User: The target is an NAD(P)-dependent oxidoreductase from Streptosporangiales, possibly one domain of it.
Target sequence: MAEAGVRRIVAVSAATVTVAGDGPGTRFLVKPLLRRVLRHPRADSIAMERHLESTDLDWTVLRPPMLTNGPRTGRYRTARGENVRGGLSVSRADLADAALRVLTEDYGHHDAVGVAR
Starting 64-residue minibinder: QNFDDAFIIAFKKNGKVYLSILLDGKEFLVIYIDENGKEKVKKPKFKSKKKKDILEYGIKFLED

In silico complex, binder last:
Amino acid sequence: MAEAGVRRIVAVSAATVTVAGDGPGTRFLVKPLLRRVLRHPRADSIAMERHLESTDLDWTVLRPPMLTNGPRTGRYRTARGENVRGGLSVSRADLADAALRVLTEDYGHHDAVGVAR
Amino acid sequence: QNFDDAFIIAFKKNGKVYLSILLDGKEFLVIYIDENGKEKVKKPKFKSKKKKDILEYGIKFLED
């Protein structure tokens, strides 16, 4: 099963790509507005995900909401296959922490993982 | 969106973990830990801000 070379990758997408896991207010009121305002960044994230899905790499994508410049706390929530409900933000440092956890704890294979505080 | 000035790709090759950070959309850094456990930084010449292009570069970097 192991091939020589690169096998495992974690890439950062965005919560705007999906509504899975969102609560009703977010799904039906907030998200449609954000998708309109952020149509180009959202399209960029979708294109990256589609490209990654076309490879034979063992990939995971993280879908954070708004990124902040807060500290690395190690205290954030993850949700397999969906956005974190009620999650509005996560620091870039904690997002990096989450990426490292995916790699070290070896989960999220060929899946999207919501990450938010 | 102003909060996307860092794009993080973390990957694992031969038991080593690598991070890539695109700071403020102007620079692309590849950060990795070498076989001696030392943090290394490479700054490739790369100008695209498209996540797909950044991902492709990172994938090709790992093939080296």
What is the site like?

Expert: It is an exposed strand edge, R8 to V12, flanked by helices carrying M48, H51 and L52 on one side and R92, L95, A96, L100 and L103 on the other. The binder pairs its first strand with that edge and lays its helix against M48 and H51. Structures and outcomes here are all computed, with each effect judged from a predicted interface rather than measured.

User: Call the best binder so far the template. How does predicted affinity change with the substitutions F to M at position 7 and L to I at position 62?

Expert: Predicted affinity falls. The template's F7 packs against target V12, while its L62 has no steady contact. Losing the aromatic ring may matter, but the variant has no reliable pose to check.

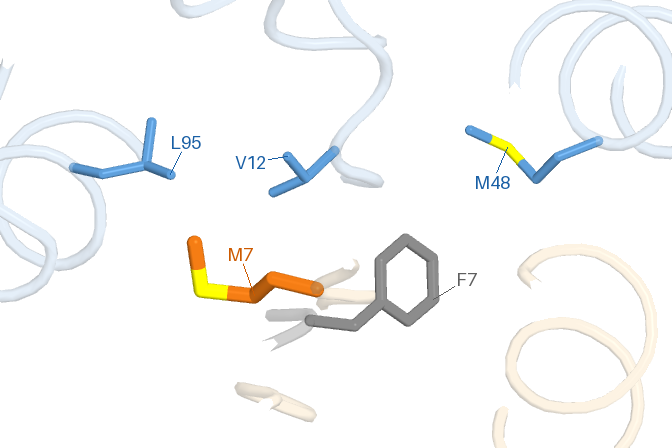
F to M at position 7 near target V12, M48 and L95, with old side chains gray, new ones orange and target residues blue. Throughout, dashed lines are the polar contacts of just the one model drawn; the text counts only contacts that most of the models share.

User: Are A to D at position 10 and K to Q at position 52 tolerated?

Expert: No, predicted affinity is lost, and the pose becomes uncertain. Binder A10 pairs with the backbone of target V10, and binder K52 rests on target H51. A charge may be hard to accommodate in the strand pairing.

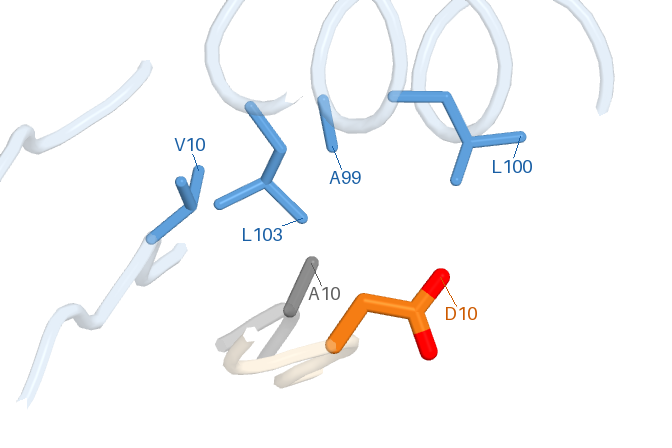
A to D at position 10, with target V10, A99, L100 and L103.

User: Where does P to Y at position 44 with D to Q at position 64 rank?

Expert: Level with the template in predicted binding, so the template stays. Neither position touches the target steadily, before or after.

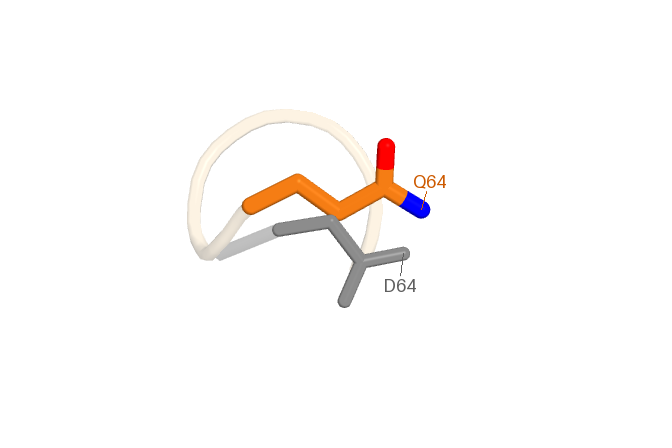
D to Q at position 64, with no target residue close enough to draw.

User: Is the variant with K to Q at position 49 and K to R at position 51 worse?

Expert: Yes, it is predicted to be worse, with no dependable pose. Binder K49 only grazes target D44, but binder K51 hydrogen-bonds to target D44 and S45 and packs on M48. Keeping its positive charge is not enough in this pair.

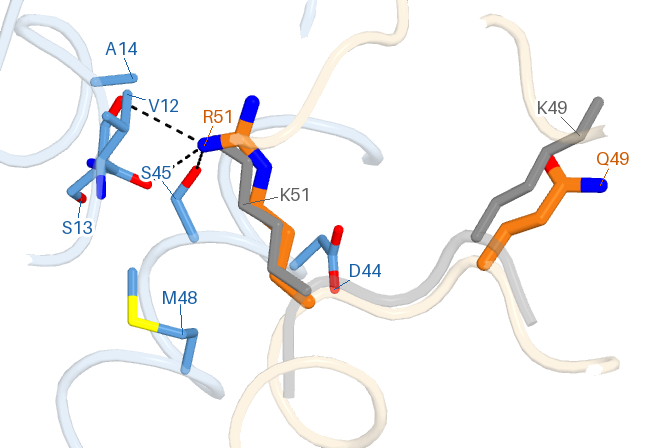
K to R at position 51 and K to Q at position 49, with target V12, S13, A14, D44, S45 and M48.

User: What follows from F to Q at position 11 and L to M at position 55?

Expert: Predicted affinity drops. Binder F11 covers target I9, and binder L55 sits among target M48, H51 and L52. Polar glutamine and flexible methionine may fit these surfaces less well, though the variant cannot be placed confidently.

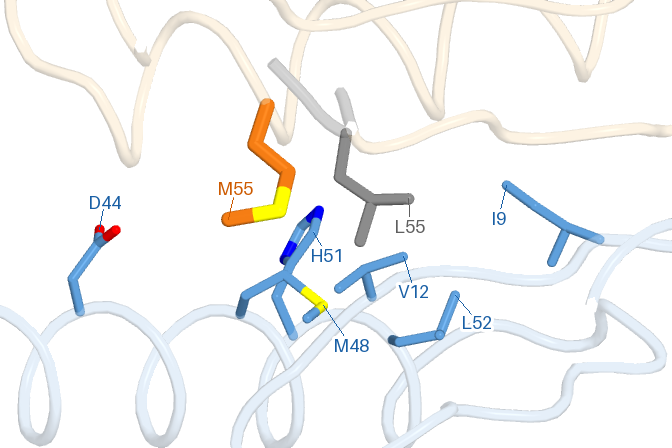
L to M at position 55, laid onto the template's pose, with target I9, V12, D44, M48, H51 and L52.

User: Does affinity survive F to L at position 3 and I to V at position 9?

Expert: No, it is predicted to weaken, and the pose is unresolved. Binder F3 packs on target M66, and binder I9 on the target's own I9. Both replacements are smaller, so they may leave gaps.

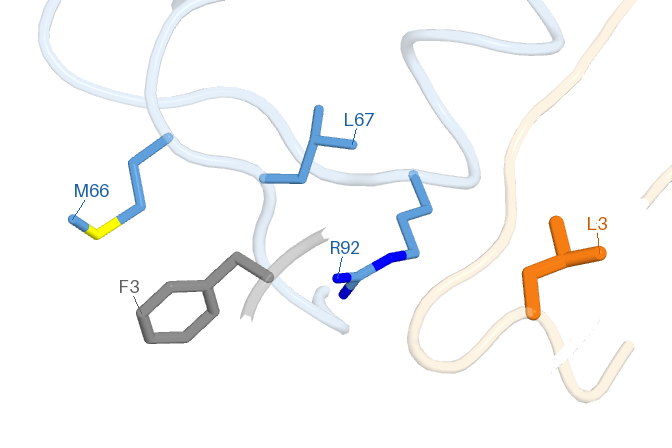
F to L at position 3, laid onto the template's pose, with target M66, L67 and R92.

User: How does I to A at position 8 with L to E at position 62 rank?

Expert: Below the template in predicted binding, without a trustworthy pose. Binder I8 pairs with target V12 and reaches L95 and A96. Alanine can make the backbone bond but offers little packing. The new charge at 62 could also contribute.

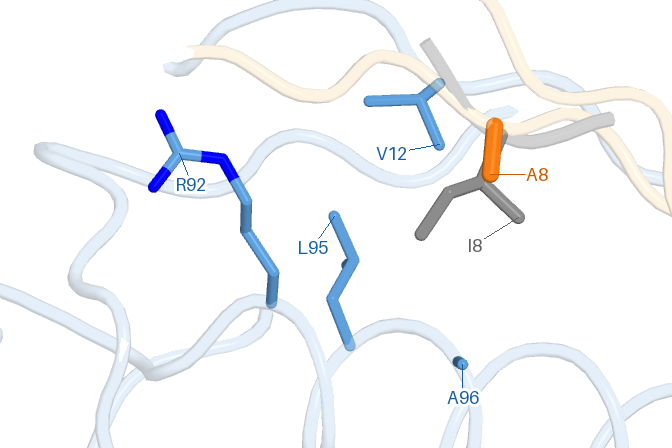
I to A at position 8, laid onto the template's pose, with target V12, R92, L95 and A96.

User: Do K to Y at position 51 and E to S at position 63 make a poorer binder?

Expert: Yes, the prediction is poorer and the placement uncertain. Binder E63 has no steady contact, so suspicion falls on 51, where a rigid ring replaces a flexible, positive side chain beside target D44 and S45.

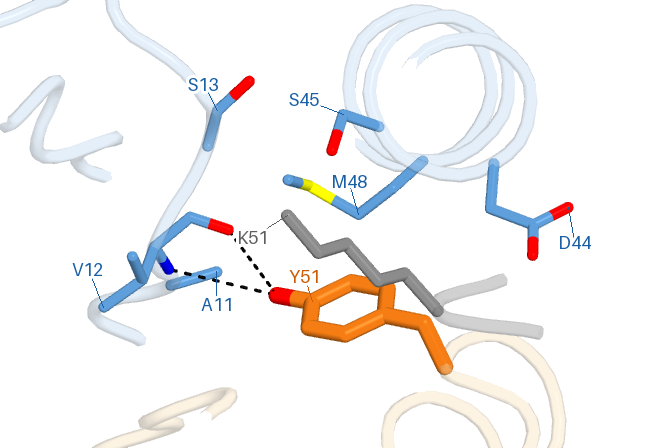
K to Y at position 51, with target A11, V12, S13, D44, S45 and M48.

User: What happens with F to M at position 11 and E to K at position 56?

Expert: Predicted affinity declines, and no clear pose emerges. The variant gives up the ring that covers target I9 and the glutamate that hydrogen-bonds to target H51. Either could be responsible.

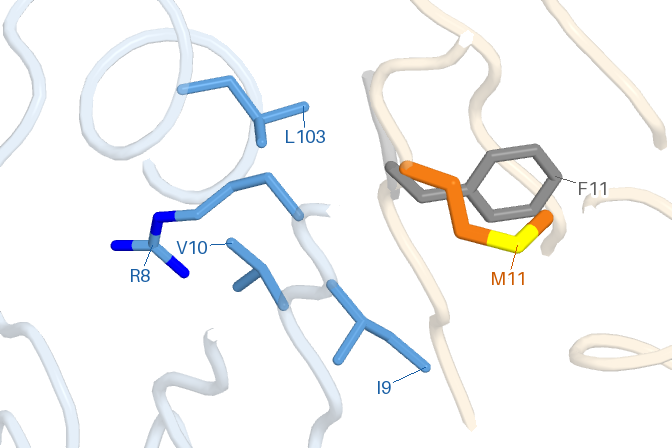
F to M at position 11, with target R8, I9, V10 and L103.

User: Are E to Y at position 56 and I to D at position 59 tolerated?

Expert: No, predicted affinity suffers, and the pose is doubtful. Besides changing the partner of target H51, this replaces the isoleucine packed against target L57 with a charge, probably a poor match for leucine.

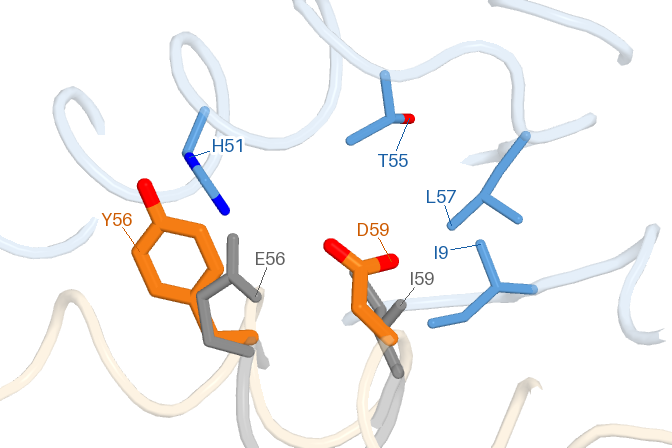
I to D at position 59 and E to Y at position 56, laid onto the template's pose, with target I9, H51, T55 and L57.

User: Where does D to L at position 4 with G to V at position 58 stand?

Expert: Far above the template in predicted binding, and it becomes the new template. Binder D4 only brushes target P41, whereas leucine packs on target L67, T68, N69 and R92. Target R92 also gains a backbone hydrogen bond with binder D5, packing from binder L23 and a salt bridge with binder D24. The leucine plausibly anchors this loop. Binder V58 hardly reaches target I9, but replacing glycine could steady the helix, so neither substitution gets sole credit.

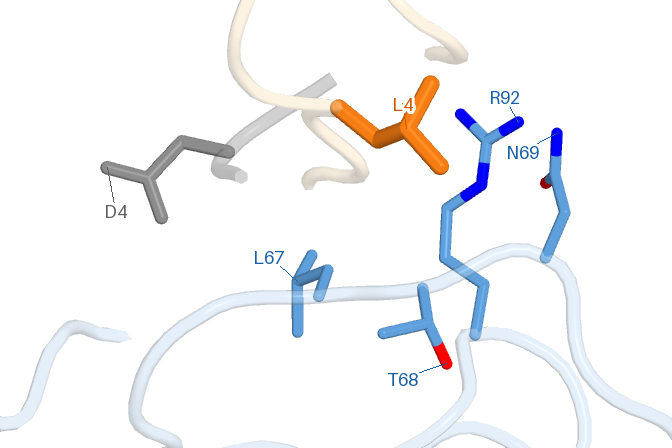
D to L at position 4, with the old binder laid onto the new pose, beside target L67, T68, N69 and R92.

User: Is the variant with L to Y at position 4 and K to E at position 12 worse than that?

Expert: No, it is predicted to be better, and both substitutions carry forward. Tyrosine meets the same target residues as leucine, perhaps covering them more fully. Binder E12 loses the backbone bond to target R8 and only skims R8 and L103, though its charge may suit the arginine. Binder V17 picks up target L103, while binder A10 leaves it and binder F3 leaves target M66. The contacts do not settle which substitution helps.

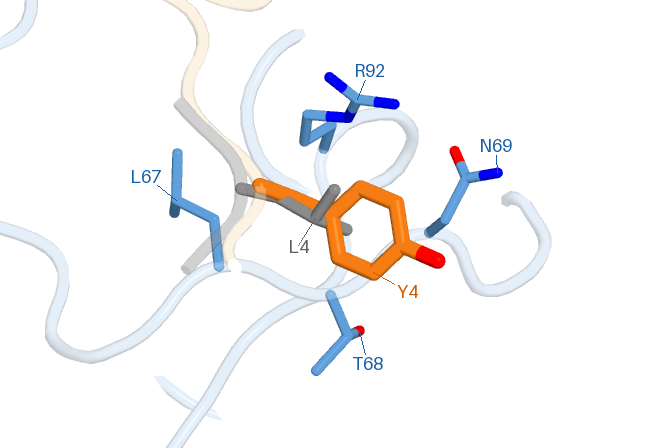
L to Y at position 4, with target L67, T68, N69 and R92.

User: What is the effect of D to P at position 5 and V to D at position 17?

Expert: Predicted affinity falls sharply. Proline, which has no amide hydrogen, still touches target R92 but loses the backbone bond. Binder D17 puts a charge against nonpolar target L103. Binder Y4 also loses target T68 and R92, and binder L23 loses R92.

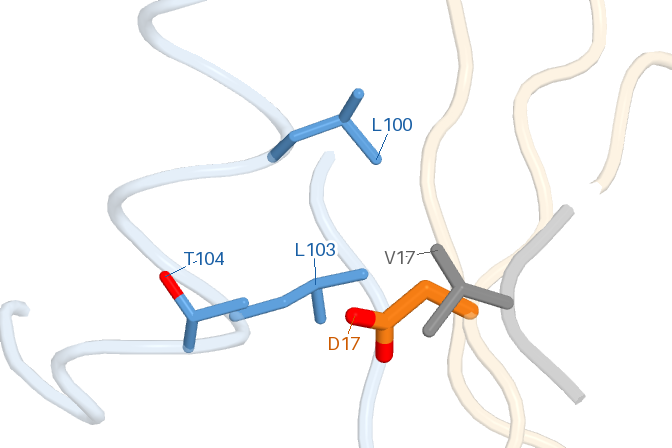
V to D at position 17, with target L100, L103 and T104.

User: Is V to D at position 17 tolerated alongside E to K at position 56?

Expert: No, the predicted loss is large. Binder K56 packs on target H51, which this template's glutamate only grazes, and binder K52 gains target A47. But the aspartate again faces target L103, and binder Y4 loses target T68, N69 and R92. The recurring aspartate is the likelier cause.

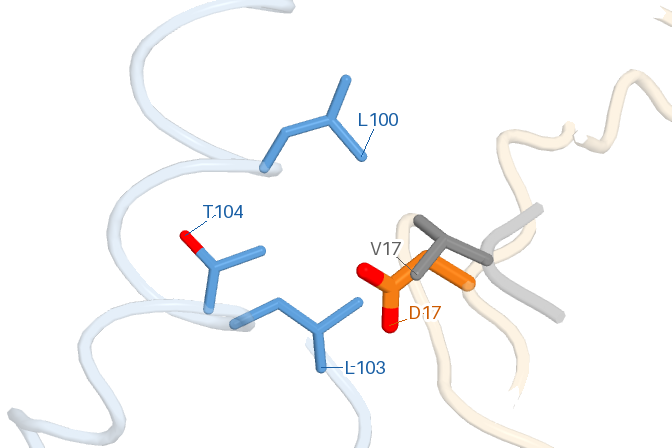
V to D at position 17, beside target L100, L103 and T104.

User: How does D to P at position 5 with A to E at position 6 rank?

Expert: Far below the template in predicted binding. The backbone bond to target R92 disappears again, and binder E6 lacks alanine's packing on that arginine. Binder Y4 loses target T68 and R92, and binder L19 loses target L100, suggesting a wider shift.

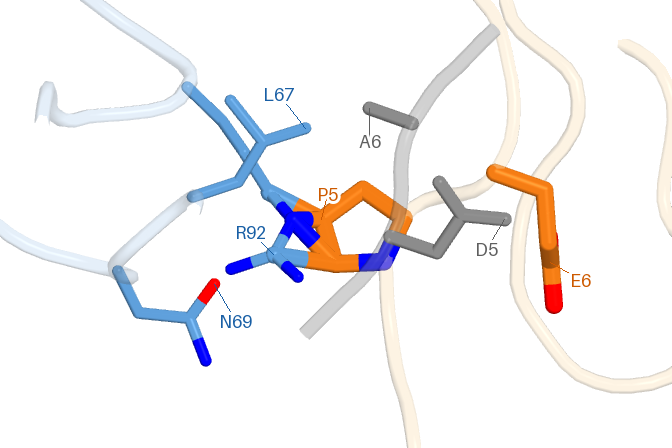
D to P at position 5 and A to E at position 6, with target L67, N69 and R92.

User: Is K to L at position 52 with E to K at position 56 any worse?

Expert: No, it is predicted to be equivalent, and the template stays. Binder L52 keeps target H51, adds A47 and M48, and makes a backbone bond to D44. Binder K56 packs on target H51, while binder L23 loses target R92. Added contacts bring no net gain. Lysine at 56 is acceptable here, which strengthens the case against aspartate at 17.

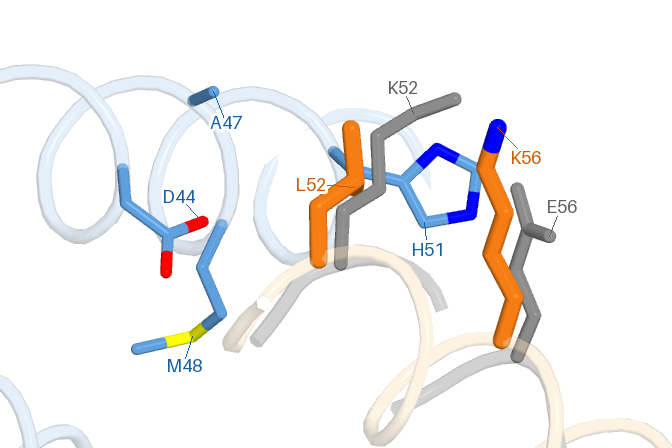
K to L at position 52 and E to K at position 56, with target D44, A47, M48 and H51.

User: How does affinity respond to A to E at position 6 and V to D at position 17?

Expert: It is predicted to fall steeply. Binder E6 forms a salt bridge with target R92, but binder Y4 loses target T68 and N69, and binder L23 loses R92. With the aspartate against target L103 too, the glutamate's own effect is unclear.

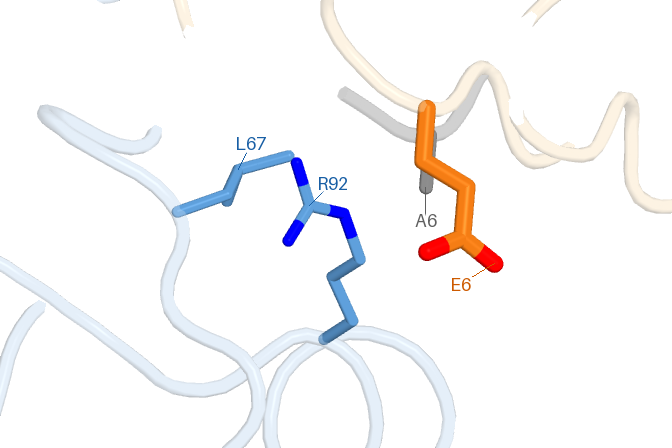
A to E at position 6, with target L67 and R92.

User: Are L to A at position 23 and L to N at position 62 tolerated?

Expert: No, much predicted affinity is lost. Binder A23 no longer reaches target R92, and binder N62 lacks the backbone bond that this template makes to target R7. Binder Y4 and D5 also lose contacts with target R92. Both leucines may help hold the binder in shape.

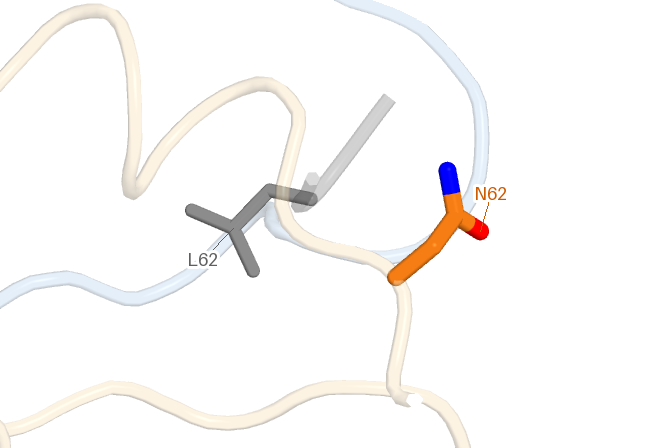
L to N at position 62, with the old binder laid onto the new pose and no target residue close enough to draw.

User: Where does A to D at position 6 with K to R at position 51 rank?

Expert: Far below the template in predicted binding. Binder R51 keeps lysine's contacts and adds hydrogen bonds to the backbone of target V12 and S13, while binder D6 forms a salt bridge with target R92. Yet binder Y4 trades target T68, N69 and R92 for A14 and L38. That displacement may outweigh the new polar bonds.

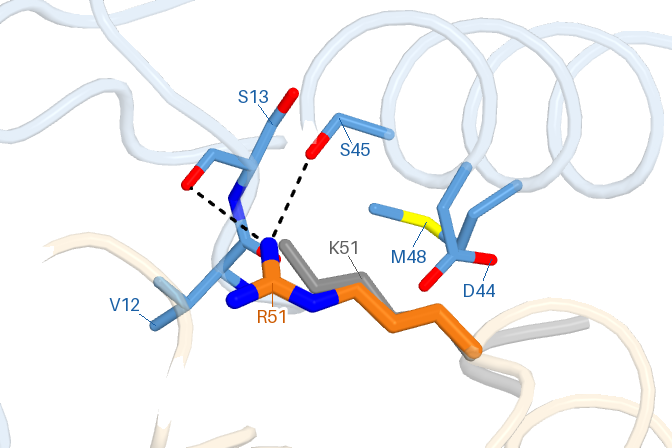
K to R at position 51, with target V12, S13, D44, S45 and M48.

User: Which design is best overall?

Expert: The one with D to Y at position 4, K to E at position 12 and G to V at position 58. Its modelled interface is confident, and its predicted binding is far better than the start's.
Final sequence: QNFYDAFIIAFEKNGKVYLSILLDGKEFLVIYIDENGKEKVKKPKFKSKKKKDILEYVIKFLED

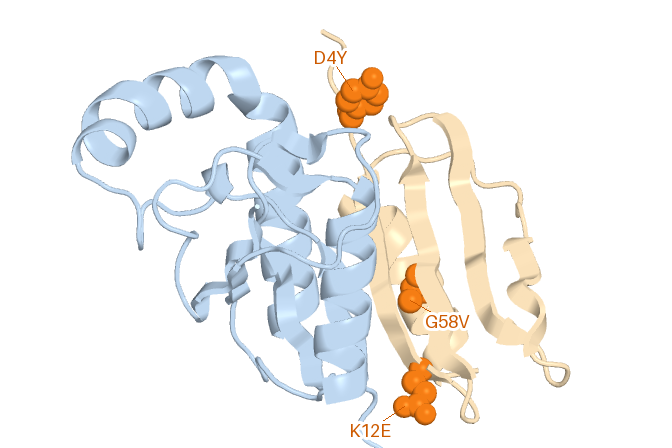
The final complex, with the target pale blue, the binder pale orange and side chains that differ from the start as orange spheres.

User: What does this target want from a binder?

Expert: The predictions favor a large hydrophobic or aromatic residue at binder position 4, against target L67, T68, N69 and R92. Every steep predicted loss comes with that residue losing part of this patch. Binder D5, A6, L23 and D24 complete the setting around target R92.

They also favor a nonpolar strand from binder F7 to F11, with I8 and A10 pairing to target V12 and V10, and nonpolar V17 and L19 against target L103 and L100. On the binder's helix, K51 suits target D44 and S45, L55 covers M48, H51 and L52, and I59 meets L57. L62 is best kept, while binder positions 44 and 64, and 52 and 56, tolerate the pairs tried.

The predictions argue against charges facing nonpolar surfaces, especially at binder position 17, and against proline at 5, acids at 6, replacing K51 or shrinking packed side chains. Since substitutions come in pairs, these preferences for single positions remain inferences.